The target is the probable chemoreceptor glutamine deamidase CheD, from bacteria.

Target sequence: MTQIVVQVSDARASADKSAAIVTYSLGSCIGAALYDPVAAVGGMLHHQLPSGSLDPEKASRNPCMFADTGLAYVLAEMERLGANRRRIRVRLAGGAAMLDASTSFAIGKRNHAAIRKALFQHGLFVDAEEVGGSVPRTMTLQIANGEVSIRTRGESHGI

Starting minibinder sequence: GAEELLRIMVAIYERYRDRVAPDDADWMRRYVRHMRRAIRHGDDAEFIRDIFQKFMQFFRRVMAQ

This is the structural model for those sequences.
Amino acid sequence: MTQIVVQVSDARASADKSAAIVTYSLGSCIGAALYDPVAAVGGMLHHQLPSGSLDPEKASRNPCMFADTGLAYVLAEMERLGANRRRIRVRLAGGAAMLDASTSFAIGKRNHAAIRKALFQHGLFVDAEEVGGSVPRTMTLQIANGEVSIRTRGESHGI
Amino acid sequence: GAEELLRIMVAIYERYRDRVAPDDADWMRRYVRHMRRAIRHGDDAEFIRDIFQKFMQFFRRVMAQ
């Protein structure tokens, strides 16, 4: 089993049915798992901030830092691999309120709102999600079948 | 308000879900779910109205074919 790791402010797409895409430590960040079940193409975005308009220079250098520019990037990568946007199913995780400050609480909520808005602008919907709360999460997408699992505190379940 | 817009969307979905193609019914259901989520999370009124308008545009297109 090949594992493709998506770091913070990163995105990857794959059509390799022997692979899984995983992202770790979704605190206030959002992990978005995207999958076209007909083409068997998957993508994952781990964005840190809500909008590229907050810092256009950083958005240009690294579009995956932001929900709007990062989503556009990963969708383009998936389409290059044969995905059809009309078939893409979306699962979200993250957006937790971390204990470091009230600012951390606000950013997780803002990240979640931003990715939902960005998805809708691209004609996509959230099909399932596990967002909020106060614990970090790991998200894994299996390319062969599109199954998405969330792990917290050593326990895993599907969404 | 937002709850009334949702109520209208649900009523349309329930009335037409068996009268349209399965894919179209699935899209209508996804719009309804998206609106419920937006309301639950307190999304702004402009976004709520945009969801409603796009649902209505989709529904009108389905019914015109």
């Amino acid at each position: 089993m090949t594992q493709i790791v998506v770091q913070v402010s990163d995105a990857r797409a794959s059509a390799d049915k022997s692979a899984a895409i995983v992202t770790y430590s979704l605190g206030s960040c959002i992990g978005a798992a995207l999958y076209d079940p007909v083409a068997a193409v998957g993508g994952m975005l781990h964005h840190q901030l809500p909008s590229g308009s907050l810092d256009p220079e950083k958005a240009s250098r690294n579009p995956c830092m932001f929900a709007d520019t990062g989503l556009a990037y990963v969708l383009a990568e998936m389409e290059r691999l044969g995905a059809n946007r009309r078939r893409i199913r979306v699962r979200l995780a993250g957006g937790a309120a971390m204990l470091d400050a009230s600012t951390s609480f606000a950013i997780g909520k803002r990240n979640h709102a931003a990715i939902r808005k960005a998805l809708f602008q691209h004609g996509l919907f959230v099909d399932a999600e596990e967002v909020g709360g106060s614990v970090p999460r790991t998200m894994t997408l299996q390319i062969a079948n599109g199954e998405v699992s969330i792990r917290t505190r050593g326990e895993s379940h599907g969404i | 308000g937002a709850e009334e817009l949702l109520r209208i969307m649900v009523a349309i979905y329930e009335r037409y879900r068996d009268r349209v193609a399965p894919d179209d019914a699935d899209w209508m259901r996804r719009y309804v779910r998206h609106m419920r989520r937006a309301i639950r999370h307190g999304d702004d009124a402009e976004f709520i109205r945009d969801i409603f308008q796009k649902f209505m545009q989709f529904f009108r297109r389905v019914m015109a074919q």

All structures and outcomes here were computed, not measured in an experiment.

## Variant 1: position 47

For the binder with phenylalanine 47 changed to isoleucine, predicted association was on par with the parent sequence, initially the starting design. In the binder's third helix, Phe47 lay against the target's Lys117 and Phe120, whereas the smaller isoleucine only grazed Lys117. The ring's packing appeared dispensable, and the parent was kept.

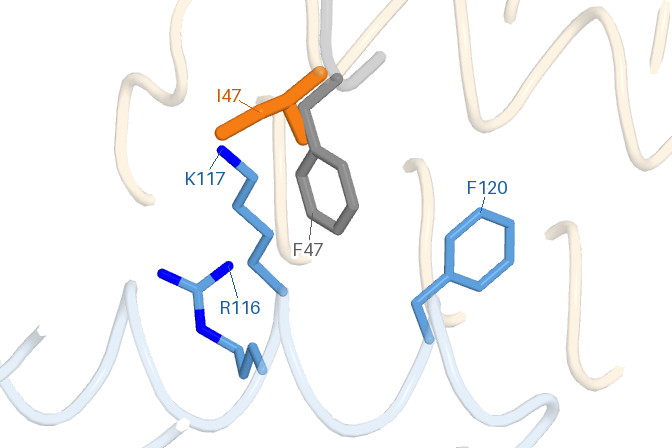
Phenylalanine 47 to isoleucine near the target's Arg116, Lys117 and Phe120, with the old side chain gray, the new one orange and target residues blue. Only one of the repeated predictions is pictured each time, with dashes for its possible hydrogen bonds; only those that persist from model to model count as bonds in the text.

## Variant 2: position 33

When arginine 33 was changed to glutamate, the prediction was no appreciable difference in binding. Arg33, in the binder's second helix, only brushed the target's Asp127, and glutamate found no lasting partner. The binder's Arg37 also stopped packing against the target's Arg116. Such a peripheral position could apparently absorb a charge reversal, and the parent stayed.

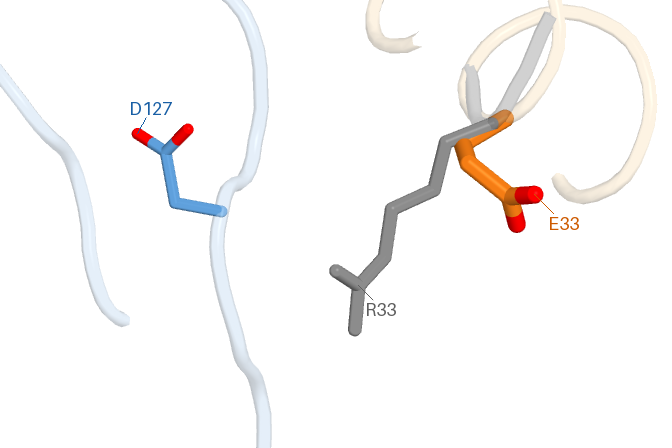
Arginine 33 to glutamate, with the target's Asp127.

## Variant 3: position 41

With histidine 41 changed to tyrosine, the modelled interaction was favored. Both residues, on the second helix, packed against the target's His112 and Arg116 and hydrogen-bonded to its Glu129, while the binder's Arg37 lost its packing on Arg116. The larger ring may have fitted this site more closely, although the contacts alone did not explain the gain. This variant became the parent sequence.

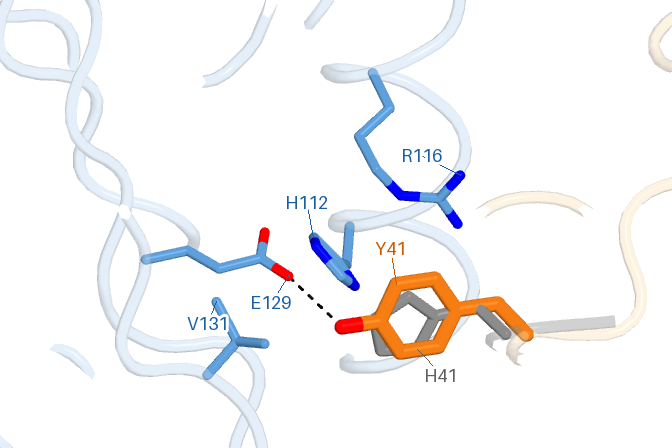
Histidine 41 to tyrosine among the target's His112, Arg116, Glu129 and Val131.

## Variant 4: positions 41 and 51

For the binder carrying tyrosine 41 to phenylalanine and isoleucine 51 to methionine, predicted association was strongly disfavored. Phe41 still lay against the target's His112 and Arg116, but had no hydroxyl to bond with Glu129. In the third helix, Met51 met the target's Phe120 as isoleucine had. The missing hydrogen bond or the more flexible methionine could have been responsible, and neither change was kept.

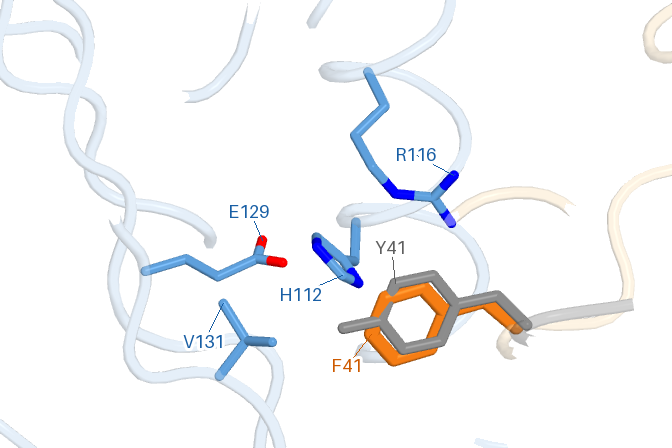
Tyrosine 41 to phenylalanine, with the target's His112, Arg116, Glu129 and Val131.

## Variant 5: positions 3 and 27

When glutamate 3 to glutamine and tryptophan 27 to threonine were introduced, computed binding stayed about level. Position 3, in the first helix, had no persistent target contact in either form. In the second helix, Trp27 rested on the target's Phe125, which the short threonine scarcely reached. The large ring seemed to add little, and the parent remained.

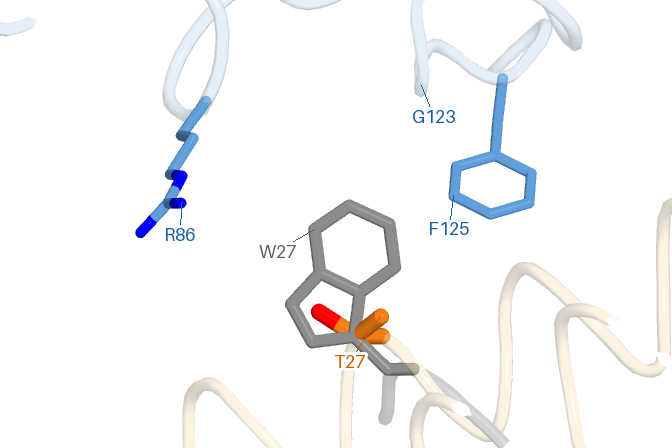
Tryptophan 27 to threonine near the target's Arg86, Gly123 and Phe125.

## Variant 6: position 41

With tyrosine 41 changed to glutamate, the predicted interaction was essentially unaffected. Glu41 still packed against the target's His112 and Arg116 but gave up the hydrogen bond to Glu129. The binder's Arg37 regained its packing on Arg116 and lost a hydrogen bond to the backbone of the target's Val126.

A negative charge near Arg116 may have offset the losses. The bond to Glu129 was therefore not required of every side chain, but Tyr41 stayed.

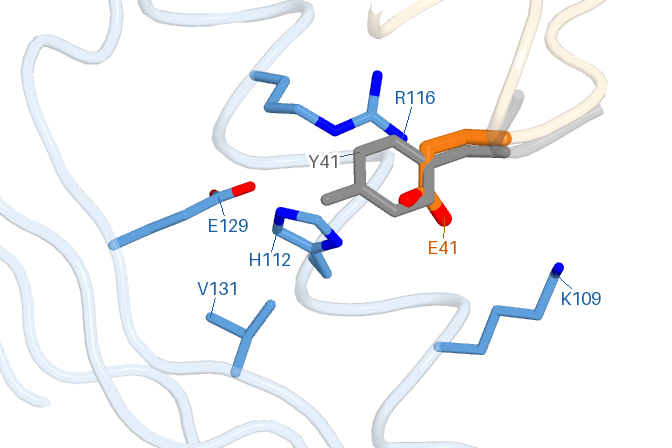
Tyrosine 41 to glutamate, with the target's Lys109, His112, Arg116, Glu129 and Val131.

## Variant 7: position 34

For the binder with histidine 34 changed to valine, predicted association was strongly favored over the parent sequence. Both side chains reached from the second helix to the target's Phe120 and Phe125. Since the partners were the same, the likely difference was fit: a compact, branched residue may have settled against these rings more easily than a bulkier imidazole. Val34 joined Tyr41 in the new parent.

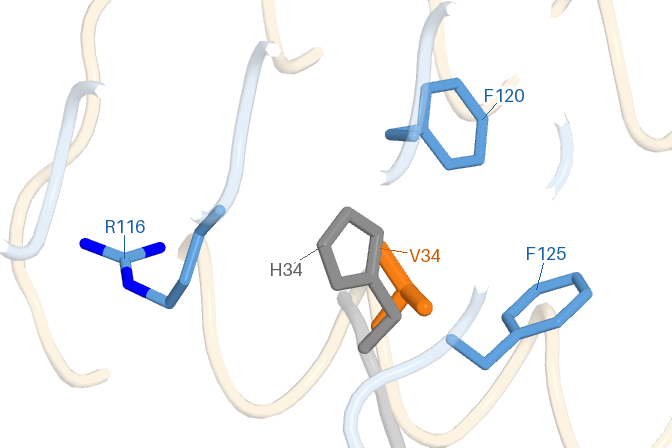
Histidine 34 to valine beside the target's Arg116, Phe120 and Phe125.

## Variant 8: position 37

When arginine 37 was changed to methionine, the verdict for modelled binding was little change. In this parent, Arg37 on the second helix hydrogen-bonded to the backbone of Val126 in a target loop. Methionine could not donate that bond and made no stable contact. The bond seemed worth little here, perhaps because water could replace it, and the parent was retained.

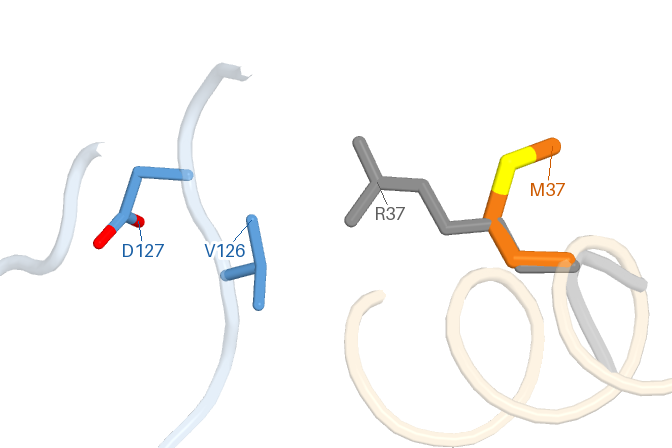
Arginine 37 to methionine near the target's Val126 and Asp127.

## Variant 9: position 43

With aspartate 43 changed to glutamate, the computed interaction was heavily disfavored. Asp43, in the loop between the binder's second and third helices, formed a salt bridge with the target's Arg116, and so did Glu43. The contacts thus left the drop unexplained. The extra methylene may have strained the pairing or the loop, a reminder that matching charge does not ensure matching geometry. Asp43 was kept.

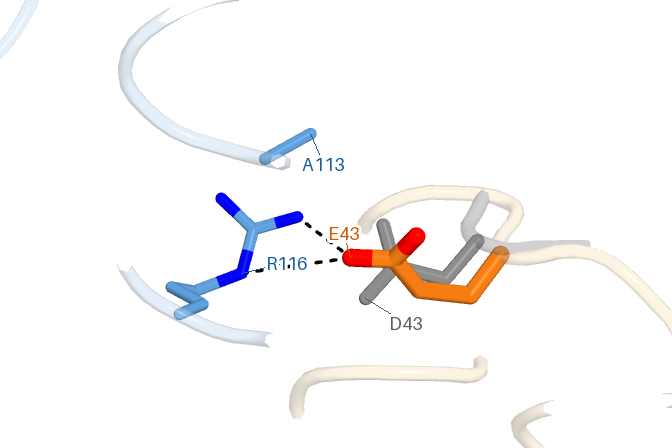
Aspartate 43 to glutamate, with the target's Ala113 and Arg116.

## Variant 10: positions 31 and 34

For the binder carrying tyrosine 31 to phenylalanine and valine 34 to threonine, predicted association was favored. Phe31, in the second helix, lay against the target's Phe120 and Phe125 as tyrosine had. Thr34 kept valine's branched shape and its contact with Phe120, but no longer packed on Phe125. The binder's Arg37 gained packing on the target's Val126, while its Arg30 came close to the like-charged target Arg89.

These shifts suggested a small repositioning of the helix, but this variant could not separate the changes. Both entered the parent sequence.

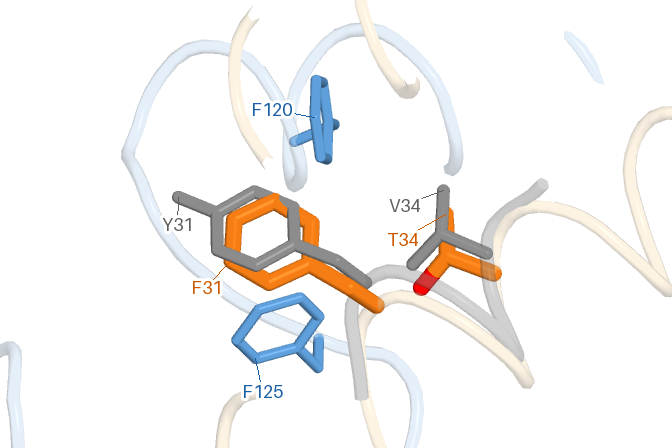
Tyrosine 31 to phenylalanine and valine 34 to threonine, with the target's Phe120 and Phe125.

## Variant 11: position 47

When phenylalanine 47 was changed to tyrosine, binding was predicted to stay much the same. The ring still covered the target's Lys117 and Phe120, and the added hydroxyl found no partner. As with isoleucine, the position seemed tolerant of an uncharged, largely hydrophobic replacement. Phe47 remained.

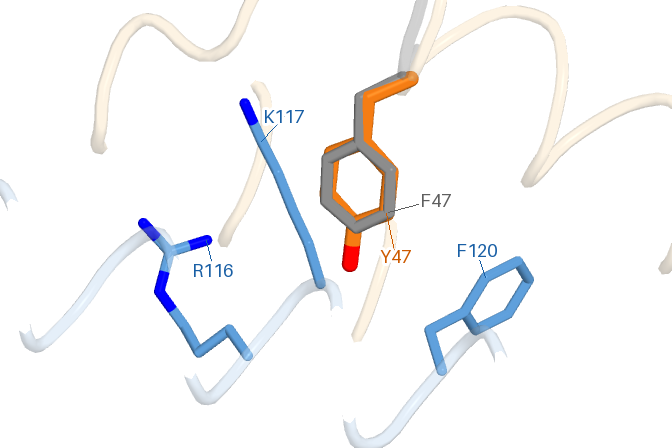
Phenylalanine 47 to tyrosine near the target's Arg116, Lys117 and Phe120.

## Variant 12: position 33

With arginine 33 changed to glutamine, the modelled interaction was largely unaffected. Arg33 by now hydrogen-bonded to the backbone of the target's Asp127, whereas Gln33 only skimmed the neighboring Val126. The binder's Arg37 gained packing on the target's Glu129. Like the earlier glutamate, this suggested that position 33 carried little weight, and the parent stood.

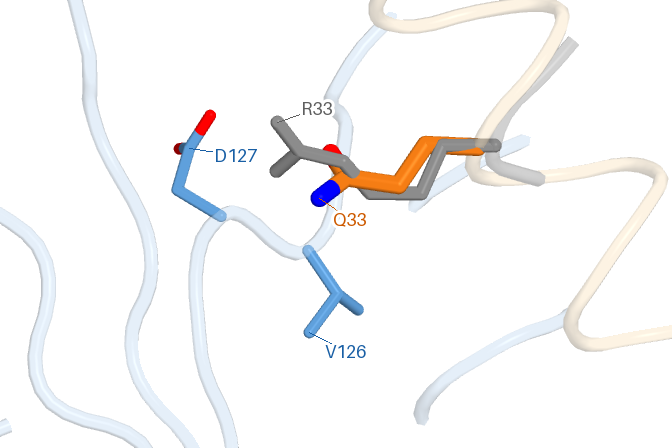
Arginine 33 to glutamine, with the target's Val126 and Asp127.

## Variant 13: positions 37 and 47

For the binder carrying arginine 37 to lysine and phenylalanine 47 to glutamate, predicted association fell far below the parent's. Lys37 preserved arginine's salt bridge with the target's Glu129 but lost the packing and backbone hydrogen bond at Val126. Glu47 left the target's Phe120 and hardly reached Lys117. Elsewhere, the binder's Asp44 lost its salt bridge with the target's Lys117, while its Asp26 gained one with the target's Arg89.

Each position had tolerated other replacements, so the cost may have come from a charge beside Phe120, from the lysine, or from weakening both sites together. Both changes were discarded.

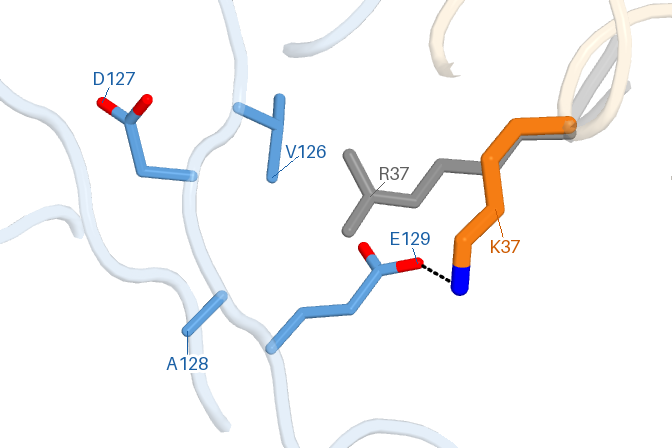
Arginine 37 to lysine near the target's Val126, Asp127, Ala128 and Glu129.

## Variant 14: position 43

When aspartate 43 was changed to glycine, the prediction was a large impairment. The salt bridge to the target's Arg116 vanished, as did the hydrogen bond from the binder's Tyr41 to the target's Glu129. The binder's Glu46 newly paired with the target's Lys117, and its Asp50 packed on the target's Phe120, without making up the loss. Glycine probably both removed an anchor and loosened the loop. The parent was kept.

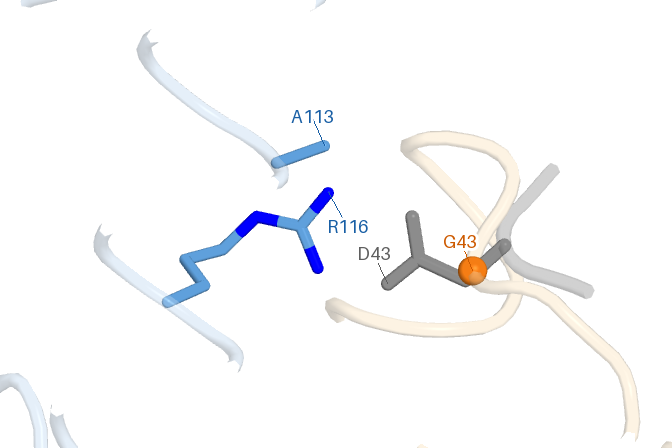
Aspartate 43 to glycine, with the target's Ala113 and Arg116.

## Variant 15: position 41

With tyrosine 41 changed to arginine, the computed interaction was disfavored. Arg41 kept the packing on the target's His112 and Arg116 and formed a salt bridge with Glu129, but brought a positive charge close to Arg116. The binder's Arg33 traded its backbone bond to the target's Asp127 for a salt bridge, its Arg37 stopped packing on the target's Val126, and its Arg30 moved away from the target's Arg89.

Because glutamate had been tolerated here, repulsion from Arg116 was a plausible cause. Tyr41 stayed.

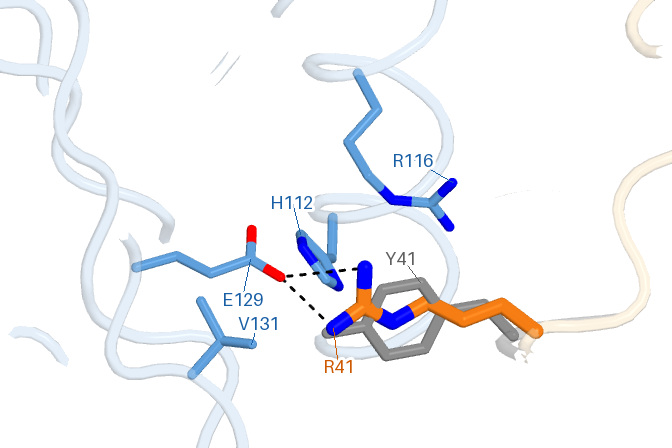
Tyrosine 41 to arginine among the target's His112, Arg116, Glu129 and Val131.

## Variant 16: position 43

For the binder with aspartate 43 changed to histidine, predicted association was weaker than the parent's. His43 packed against the target's Ala113 and Lys117 instead of pairing with Arg116, and the binder's Arg37 lost its packing on the target's Val126. The new packing may have softened the loss, which was smaller than with glutamate or glycine. The site seemed to need both aspartate's charge and its short reach, and Asp43 was retained.

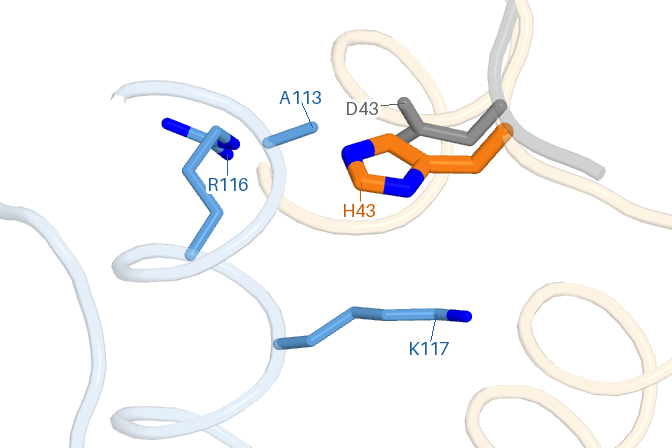
Aspartate 43 to histidine, with the target's Ala113, Arg116 and Lys117.

## Variant 17: position 27

When tryptophan 27 was changed to arginine, modelled binding was about the same. Arg27 packed on the target's Arg86 and Phe125, as Trp27 did in this parent, but placed a like charge near Arg86. The binder's Arg33 gained packing and a salt bridge with the target's Asp127, along with a hydrogen bond to the Val126 backbone. These effects may have cancelled, or simply mattered little. The parent was unchanged.

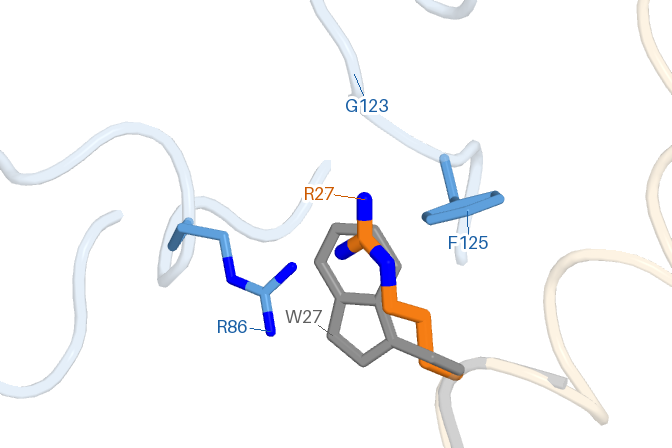
Tryptophan 27 to arginine near the target's Arg86, Gly123 and Phe125.

## Variant 18: position 31

With phenylalanine 31 changed back to tyrosine, the predicted interaction was on par with the parent sequence. Either ring lay against the target's Phe120 and Phe125, and the binder's Arg30 no longer sat close to the target's Arg89. Since this reversal cost nothing clear, the gain in variant 10 more likely came from Thr34. Phe31 was kept.

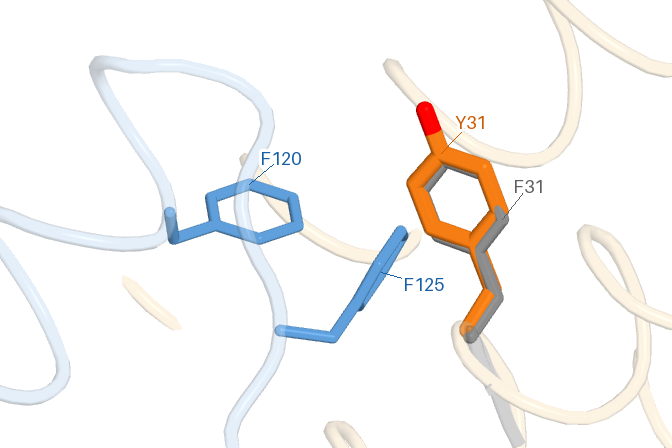
Phenylalanine 31 to tyrosine, with the target's Phe120 and Phe125.

## The resulting design

Variant 10 was the best overall, differing from the start by tyrosine 31 to phenylalanine, histidine 34 to threonine and histidine 41 to tyrosine. Its predicted binding was far better than the starting design's, and its interface was modelled with confidence.

Final sequence: GAEELLRIMVAIYERYRDRVAPDDADWMRRFVRTMRRAIRYGDDAEFIRDIFQKFMQFFRRVMAQ

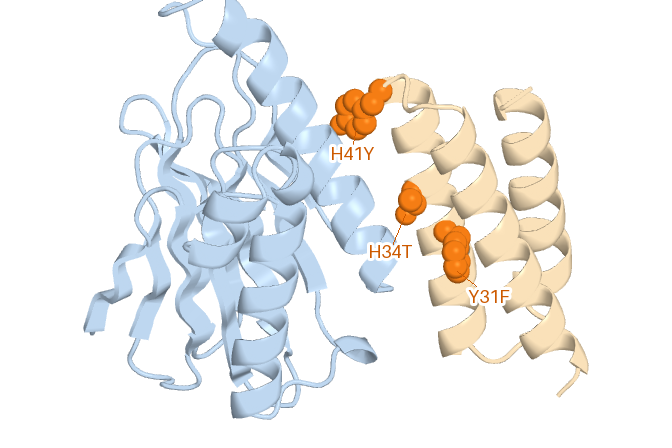
The whole final complex, with the target pale blue, the binder pale orange and side chains that differ from the start as orange spheres.

## What the predictions favored

Against the target's Phe120 and Phe125, the predictions favored a small, branched residue at binder position 34, with valine well ahead of histidine and threonine probably better still. Either phenylalanine or tyrosine served at 31. The binder's Phe47, Ile51 and Lys54 also packed on Phe120, and position 47 accepted isoleucine or tyrosine.

Around the target's Arg116, they favored aspartate at binder position 43, where glutamate, glycine and histidine all fared worse. At 41, tyrosine packed on the target's His112 and Arg116 while bonding to Glu129. Glutamate did about as well, whereas histidine and arginine were poorer.

Binder positions 27 and 33 were permissive, and 37 tolerated methionine. The changes to avoid, by these predictions, were replacing Asp43, placing a positive charge at 41, returning to histidine at 34, and pairing Phe41 with Met51 or Lys37 with Glu47.